# Recognizing a mixed surface on a replication initiation protein

A surface that mixes charged and nonpolar groups makes conflicting demands. Nonpolar side chains favor being covered, whereas carboxylates give up their water only at a cost. This site, on a replication initiation protein from Actinomycetes, combines a helix bearing leucines and a tryptophan with acidic loops and polar strand residues.

Target sequence: MIVETSTPSSDWEQLWLPLRPLASDDLKAGIYRHTRPQALGKRYIETNPRAMSNLLVVDIDHEDALLRALWDRPAWLPNAVVENPDNGHAHAVWALKEPVTRTEYARRKPLAYATAVTEALRRSVDGDQGYSGLITKNPTHESWNASWYTDKLYTLNELDEHLSTAGFMPPATWAKTRRKNPVGLGRNCSIFETARTWAYREVRHHFGDVQGLWTAINNQVHHL

Starting minibinder, 90 residues: DPLDFLSDDQKAKFERGVAEGRAAADRGDEDATSQANQNIQGVKEEVADEYRKALANGTASPEYREDVSEFVKHFISNVLAIAKKFKAQQ

This is the structural model for those sequences.
């Protein structure tokens, strides 16, 4: 079988990043759009493009994060783990075979499903409930200890099957409360969701205006 | 070398388990492949226990943390290679 450019590492860098990703060396100083080469040089970078999610990311704020991600629950091995070598905390990254659409015209069920799967992944490693999921540790930045472990692309159903068998999937009713406190969006998630919904409704025909609003919100509420 | 920080016994057990797993996977022997993977679990568990104790006691030096991180990566790489070899025989 010929495998073309199906590695999640190369696809992330070459295909999945937007032309101007959000990035930052210091989250407290703000998060701004850059060209791809500039953004790839920053410590933190936009997890997914605005229009779709290719990656599910969990923040593991434990000093033994690498063991949690790779050894304790390996039936759904992350594609990458990006470790802070100073404290052992890490982001664990799963790459999807098919991206989940996030525009205002996207069907809500696939987005809700992806969020539920992400919560199950978080539960499986006892990850940080407050992590927003908007910005991740840049796996190409030298300050992190990052590795890509598998080229497997996951379907949500496949992850669900493994996580359900292990007892990590949240209850079906969890999705009704998700929009107020979305998993993987951090403790300010309801503020982000409200502002995002408002921006799409009030200025829904301007790409740049929506991006500007996202930047301002990120600058005001960003941590880590 | 990702195995250098291990005790001589741990290193020998890991190397033997990997060699046994690769050979079993090459011949498509599911039971032997599974047994080899289980045999190296002891080394994994010992390394994890020692590391978690050092973290809890505040004695995990930066060098030790890096040693463990490199071993974890090496361990996973070998387990995935064994699984890939086995699948190639199916």
């Amino acid at each position: 079988m010929i495998v073309e450019t199906s590695t999640p590492s190369s696809d992330w860098e070459q295909l999945w990043l937007p032309l101007r990703p959000l990035a930052s060396d210091d989250l407290k100083a703000g998060i701004y759009r850059h060209t791809r080469p500039q953004a790839l040089g920053k410590r933190y970078i936009e997890t997914n493009p605005r229009a779709m999610s290719n990656l599910l990311v969990v923040d593991i704020d434990h000093e033994d994060a690498l063991l949690r991600a790779l050894w304790d629950r390996p039936a759904w091995l992350p594609n990458a783990v990006v470790e802070n070598p100073d404290n052992g905390h890490a982001h664990a990254v799963w790459a999807l075979k098919e991206p989940v659409t996030r525009t205002e015209y996207a069907r809500r069920k696939p987005l809700a499903y992806a969020t539920a799967v992400t919560e199950a992944l978080r539960r499986s490693v006892d990850g940080d409930q407050g992590y927003s999921g908007l910005i991740t540790k840049n796996p190409t930045h030298e300050s992190w200890n990052a590795s890509w472990y598998t080229d497997k692309l996951y379907t949500l159903n496949e992850l669900d099957e493994h996580l359900s068998t292990a007892g990590f999937m949240p209850p079906a009713t969890w999705a009704k409360t998700r929009r107020k406190n979305p998993v993987g969006l951090g403790r300010n998630c309801s503020i982000f969701e409200t502002a995002r919904t408002w921006a799409y409704r009030e200025v829904r025909h301007h790409f740049g205006d929506v991006q500007g609003l996202w930047t301002a919100i990120n600058n005001q509420v960003h941590h880590l | 070398d990702p195995l250098d920080f291990l005790s001589d016994d741990q290193k020998a057990k890991f190397e033997r388990g990997v060699a046994e797993g690769r050979a079993a996977a090459d011949r498509g022997d599911e039971d032997a492949t599974s047994q080899a993977n289980q045999n190296i679990q002891g080394v994994k568990e010992e390394v994890a226990d020692e590391y978690r104790k050092a973290l809890a006691n505040g004695t995990a030096s930066p060098e030790y943390r890096e040693d463990v991180s490199e071993f974890v990566k090496h361990f996973i790489s070998n387990v995935l290679a064994i699984a890939k070899k086995f699948k190639a025989q199916q």

Every structure here is computed rather than measured, and each verdict on binding is a prediction drawn from the modelled interface.

The binder presents its second and third helices to the site. Each mutant is compared with the parent sequence, meaning the best design up to that point. All mutations are in the binder.

## 1. Leu55→Phe and Lys73→Ile

Leu55→Phe with Lys73→Ile is predicted to be severely damaging, and the parent sequence stays. In the parent, Leu55 of helix 2 rests against target Glu63 and Asp64, while Lys73 of helix 3 hydrogen-bonds to target Asn145 and Ser147. The mutant cannot be placed reliably. Phenylalanine adds bulk and isoleucine removes a donor, so either could be responsible.

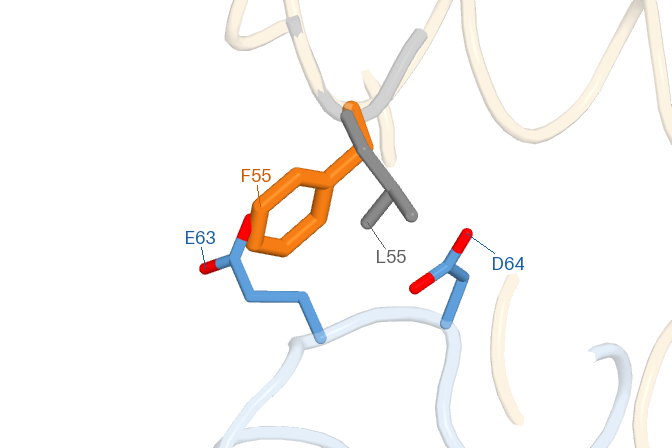
Leu55→Phe on the parent pose near target Glu63 and Asp64, with the old side chain gray, the new one orange and target residues blue. These views use one predicted model apiece and draw its polar contacts as dashes; the text follows the consensus of the predictions, so the two can differ.

## 2. Arg52→Lys and Arg65→Glu

Combining Arg52→Lys and Arg65→Glu gives a far poorer predicted binder, which is discarded. Arg52, in helix 2, forms salt bridges with target Asp64 and Asp72. Arg65, in helix 3, hydrogen-bonds to the backbone of target Glu63 and touches Asn87. No dependable pose emerges. Glutamate may be repelled by the acidic loops, although the lysine could also contribute.

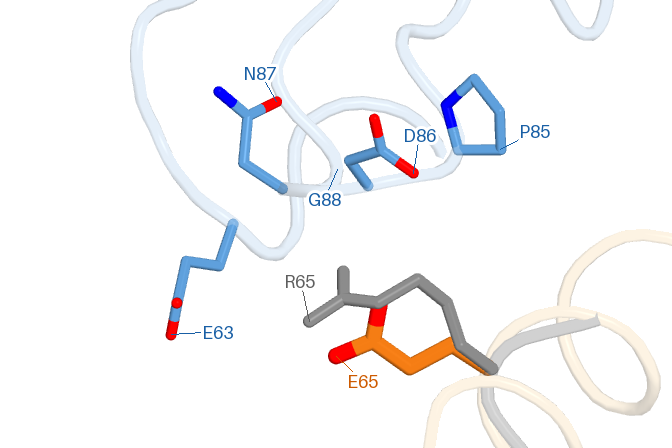
Arg65→Glu on the parent pose, beside target Glu63, Asp86 and Asn87.

## 3. Lys44→Met and Lys84→Arg

Lys44→Met together with Lys84→Arg is predicted to strengthen binding, and this mutant becomes the parent sequence. In helix 2, Met44 keeps lysine's contact with target Trp71 but gives up a hydrogen bond to its backbone. A flexible, uncharged side chain plausibly suits the indole ring. Position 84, in helix 3, makes no lasting contact with either side chain, but the two mutations are not separated.

The pose also shifts. Binder Val47 and Ala48 leave Trp71, and Ala48 meets target Leu67. Binder Tyr51 trades Leu67 for target Asp64 and a hydrogen bond to the Glu63 backbone.

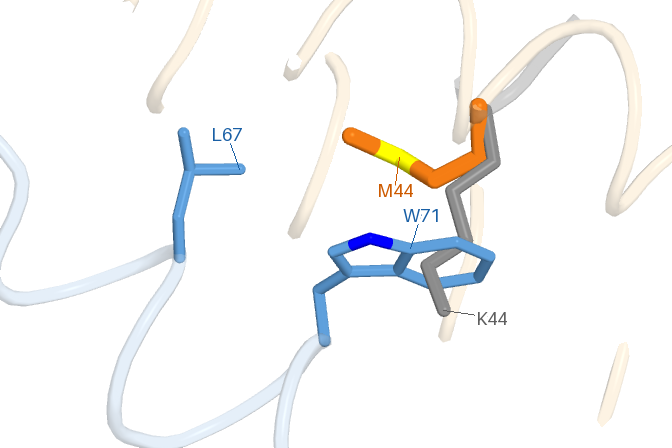
Lys44→Met beside target Leu67 and Trp71.

## 4. Gln41→Leu and Arg65→Asp

The calculation strongly disfavors Gln41→Leu with Arg65→Asp, so neither is kept. Gln41, in helix 2, lies against target Trp71. Arg65 now forms a salt bridge with target Glu63 and hydrogen-bonds to the backbone of Pro85 and Asp86. Aspartate can supply neither interaction, which may explain why no credible pose is found, though leucine's share is unknown.

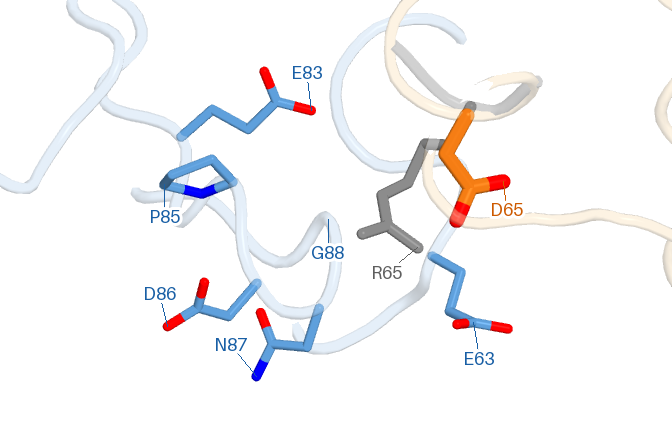
Arg65→Asp on the parent pose, among target Glu63, Pro85 and Asp86.

## 5. Glu66→Gln

With Glu66→Gln the modelled interface improves, and the mutation is carried forward. Glu66, in helix 3, has no persistent target contact, and the glutamine only grazes target Pro85 and Asn145. The pose adjusts, and binder Arg65 settles against target Glu63. So little new contact hardly explains the gain. Removing a negative charge near an acidic surface is a reasonable guess at the cause.

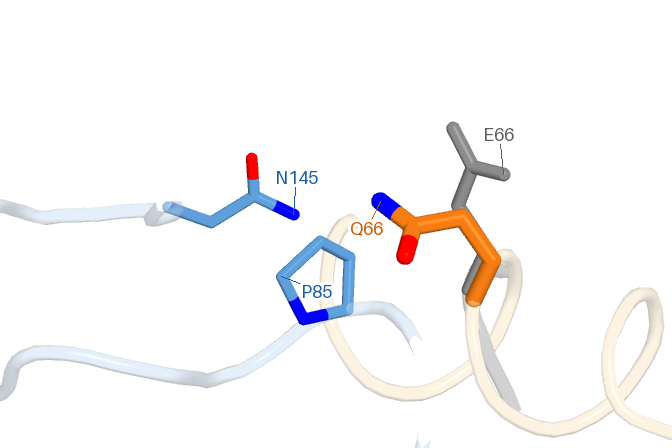
Glu66→Gln near target Pro85 and Asn145.

## 6. Arg52→Asn

Arg52→Asn is predicted to weaken binding greatly and is rejected. Although it lies near the like charge of target Arg68, the arginine bridges target Asp64 and Asp72 and leans on Leu67. Asparagine is short and neutral, and the mutant has no reliable pose. This lone mutation shows that the position matters in the model, probably through both reach and charge.

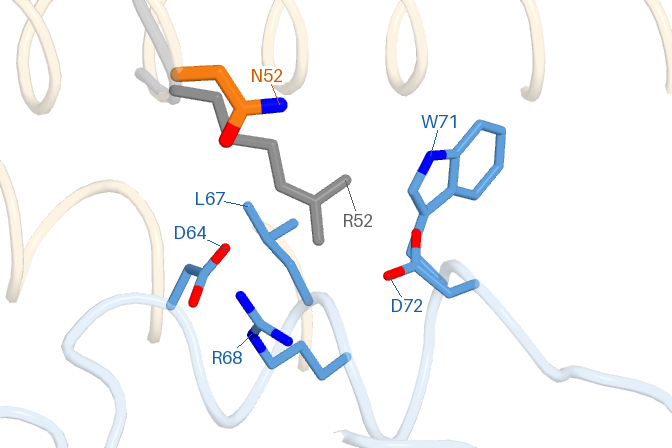
Arg52→Asn on the parent pose, with target Asp64, Leu67, Arg68 and Asp72.

## 7. Gln41→Leu, Lys53→Glu and Phe75→Ala

The mutant carrying Gln41→Leu, Lys53→Glu and Phe75→Ala is a much poorer predicted binder, leaving the parent sequence in place. Leu41 keeps target Trp71 and reaches Val210 and Trp214, while position 53 of helix 2 stays out of contact. In helix 3, Ala75 loses phenylalanine's contact with Trp71, and Val72 leaves target Leu70.

Binder Glu70 and Lys73 gain hydrogen bonds to target Asn145, but these evidently do not compensate. The missing aromatic ring is one possible cause, and the added negative charge is another.

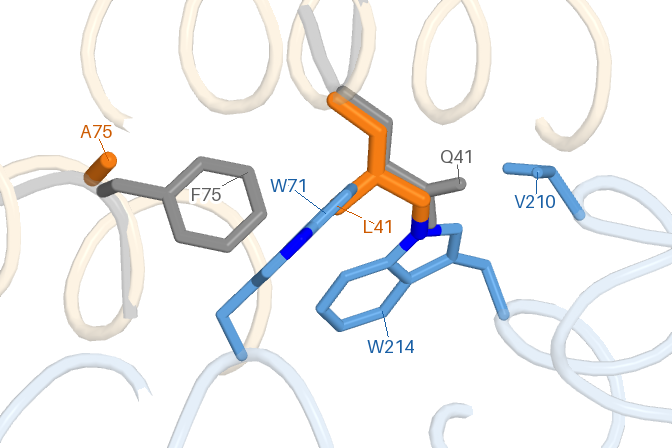
Gln41→Leu and Phe75→Ala with target Trp71, Val210 and Trp214, the parent binder overlaid on the new pose.

## 8. Gln41→Leu, Glu45→Gln and Ser69→Phe

Under Gln41→Leu, Glu45→Gln and Ser69→Phe, the modelled interface deteriorates sharply, and all three are dropped. Gln41 and Glu45 of helix 2 both touch target Trp71, and Ser69 of helix 3 hydrogen-bonds to target Glu83. The mutant's placement is uncertain. Phenylalanine cannot make serine's bond and may crowd the site, but Leu41, present in every mutant that alters that position so far, is also suspect.

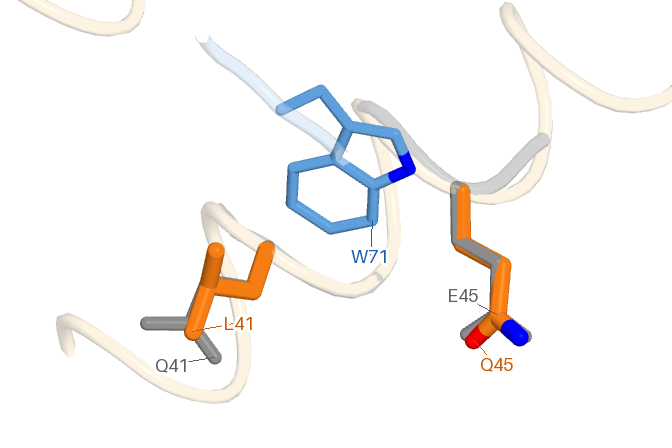
Gln41→Leu and Glu45→Gln on the parent pose, beside target Trp71.

## 9. Arg65→Lys

Arg65→Lys is predicted to be highly damaging, so arginine is retained. Lysine preserves the salt bridge with target Glu63. It loses the backbone hydrogen bonds to target Pro85 and Asp86 and the contacts with Asn87 and Gly88, and new bonds from binder Ser69 and Lys73 to target Asn145 do not make up the difference.

Positive charge alone is therefore insufficient. The likely advantage of arginine is its flat guanidinium group, which can donate hydrogen bonds in several directions at once.

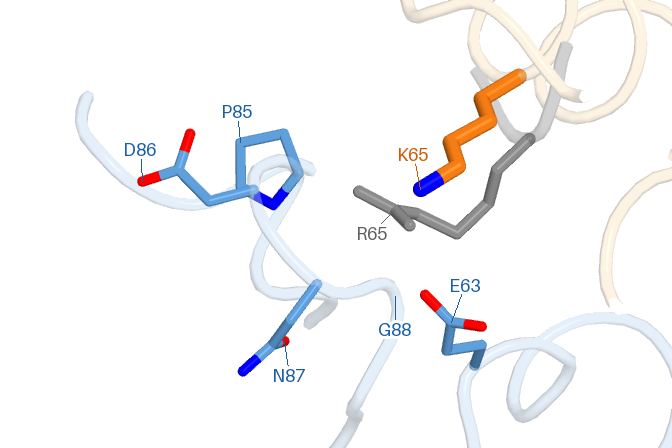
Arg65→Lys among target Glu63, Pro85, Asp86, Asn87 and Gly88.

## 10. Glu45→Gln, Arg65→Tyr and Val72→Ser

Glu45→Gln, Arg65→Tyr and Val72→Ser are together heavily disfavored by the calculation and go no further. No trustworthy pose results. Tyrosine lacks the charge and multiple donors of Arg65, and serine puts a hydroxyl where Val72 covers target Leu67 and Leu70. Glu45's contact with target Trp71 is also at stake, so the loss cannot be apportioned.

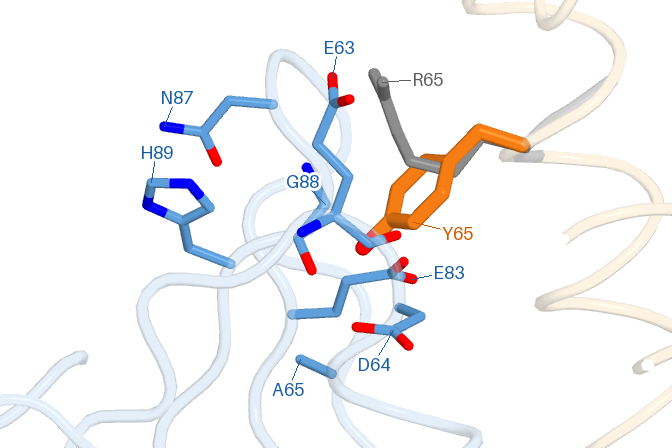
Arg65→Tyr on the parent pose, near target Glu63, Glu83 and Asn87.

## 11. Arg22→Gln, Glu45→Asp and Ile76→Thr

The combination of Arg22→Gln, Glu45→Asp and Ile76→Thr is predicted to be advantageous and becomes the parent sequence. Position 22, in helix 1, has no steady contact before or after, and Asp45 still touches target Trp71. In helix 3, Thr76 keeps target Tyr149 while exchanging Leu70 for Leu77.

As the pose shifts, binder Tyr51 regains target Leu67 and binder Leu80 reaches Tyr149. The smaller threonine may let the helix seat differently, but no mutation is isolated here.

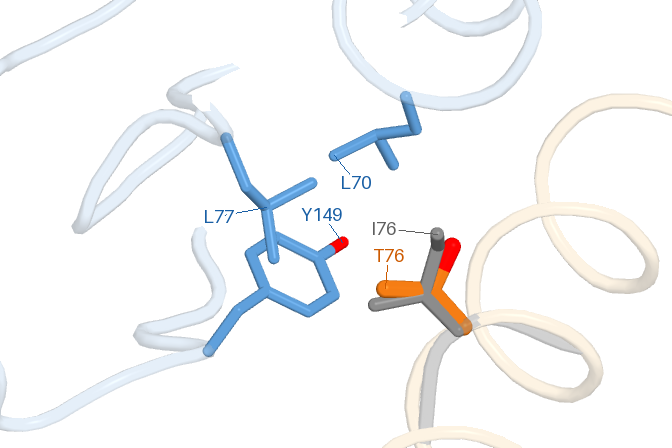
Ile76→Thr with target Leu70, Leu77 and Tyr149, the parent binder overlaid on the new pose.

## 12. Met44→Ala, Arg52→Lys and Thr76→Ile

Met44→Ala, Arg52→Lys and Thr76→Ile are predicted to weaken binding substantially, and none is adopted. Lys52 still touches target Leu67 but loses the salt bridges to Asp64 and Asp72. Ala44 stays against target Trp71, and Ile76 trades target Tyr149 for Leu70 in a shifted pose. The broken salt bridges are a likely cause, consistent with the asparagine mutant, though the other mutations may add to the loss.

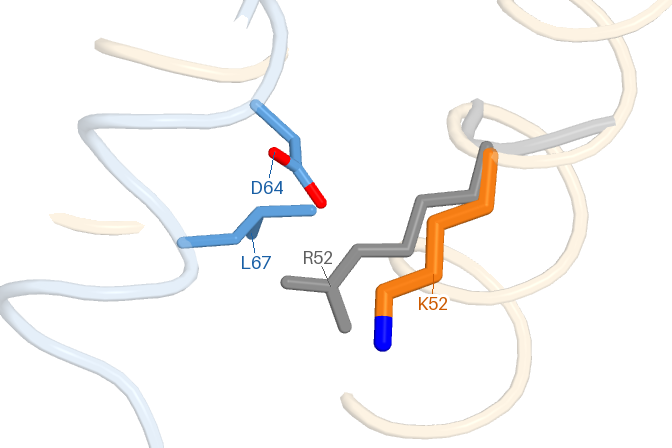
Arg52→Lys with target Asp64 and Leu67, the parent binder overlaid on the new pose.

## 13. Gln41→Phe, Met44→Ala and Lys73→Tyr

A far poorer predicted binder results from Gln41→Phe, Met44→Ala and Lys73→Tyr, and the parent sequence stands. Gln41 and Met44 flank target Trp71, while Lys73 now lies along target Leu66 and Tyr149. Rigid rings may fit badly where flexible chains did, and alanine covers less than methionine. Without a reliable pose, these remain conjectures.

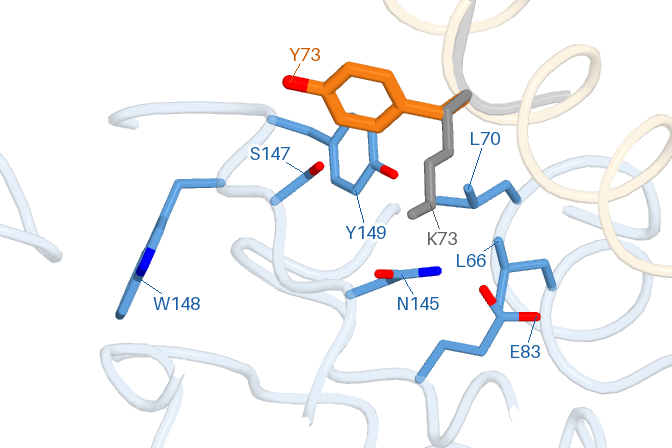
Lys73→Tyr on the parent pose, near target Leu66, Ser147 and Tyr149.

## 14. Arg84→Ile

Arg84→Ile is predicted to be tolerated, with essentially no change, so the parent keeps arginine. Neither side chain holds a contact with the target. This indifference suggests, without proving it, that the earlier gain from Lys44→Met and Lys84→Arg owed more to the methionine.

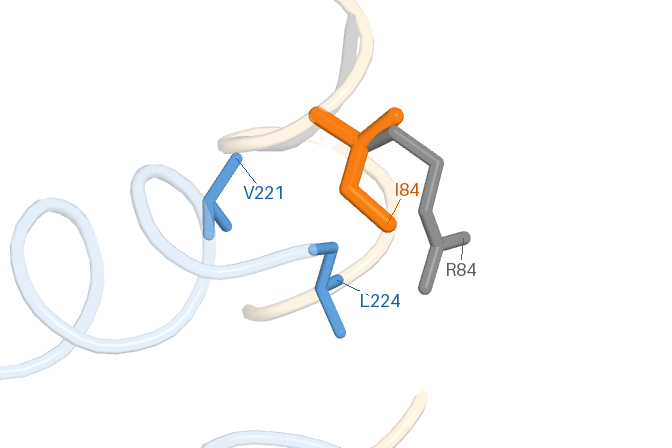
Arg84→Ile with target Val221 and Leu224, the parent binder overlaid on the new pose.

## 15. Phe75→Gln and Thr76→Val

Phe75→Gln with Thr76→Val is disfavored by the calculation and is not retained. Gln75 loses the contact with target Trp71, and Val76 keeps target Tyr149 but leaves Leu77. The pose shifts, and binder Asp45 gains a hydrogen bond to Trp71. Reduced nonpolar contact could explain the decline, which echoes the mutant containing Ala75, although position 75 never changes alone.

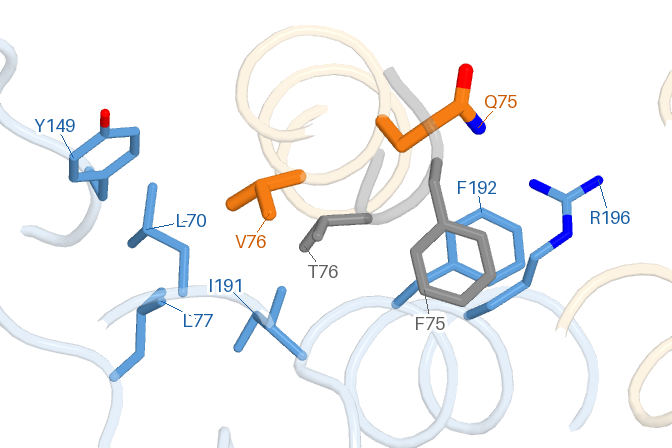
Phe75→Gln and Thr76→Val near target Leu70, Leu77 and Tyr149, the parent binder overlaid on the new pose.

## 16. Ser69→Arg and Val79→Met

With Ser69→Arg and Val79→Met the modelled interface deteriorates greatly, and the parent sequence is kept. Arg69 replaces serine's hydrogen bond to target Glu83 with a salt bridge and also touches Leu66 and Asn145. Position 79, in helix 3, stays out of contact.

However, the pose moves, and binder Tyr51 loses its hold on target Asp64 and the Glu63 backbone. A large residue at 69 may push the binder out of place, an inference that also fits the mutant containing Phe69.

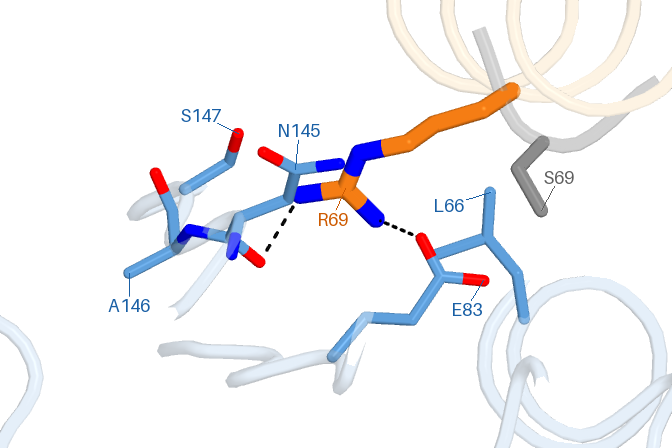
Ser69→Arg among target Leu66, Glu83 and Asn145.

## The resulting design

The best design is mutant 11, which carries Arg22→Gln, Lys44→Met, Glu45→Asp, Glu66→Gln, Ile76→Thr and Lys84→Arg. It is a far better predicted binder than the starting sequence, and its interface is modelled with confidence.

Final sequence: DPLDFLSDDQKAKFERGVAEGQAAADRGDEDATSQANQNIQGVMDEVADEYRKALANGTASPEYRQDVSEFVKHFTSNVLAIARKFKAQQ

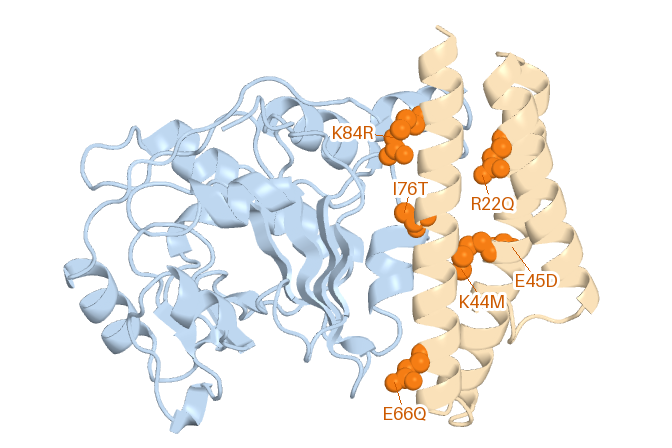
The final complex, with the target pale blue, the binder pale orange and side chains that differ from the start as orange spheres.

## What this target asks of a binder

The predictions most clearly favor arginine at binder positions 52 and 65. Arg52 bridges target Asp64 and Asp72, while Arg65 joins target Glu63 to the backbone of Pro85 and Asp86. Every mutant that replaces either fares much worse, even with lysine. Beside them, neutral glutamine is favored over glutamate at 66.

The favored designs also cover the nonpolar patch, although this evidence comes from combined mutations. Met44 and Phe75 meet target Trp71, along with Gln41 and Asp45. Ala48, Tyr51, Val68 and Val72 cover target Leu67, and Tyr51 also bonds to the Glu63 backbone. Lys73 lies along target Leu66 and Tyr149, while Thr76 and Leu80 meet Leu77 and Tyr149. A small hydrogen-bond donor at 69 appears to suit target Glu83, and position 84 seems permissive.

The calculations argue against losing either arginine and, more tentatively, against bulk at 69, leucine or phenylalanine at 41, or removing the ring at 75. A new contact is predicted to be of little value when the established ones are lost in making it.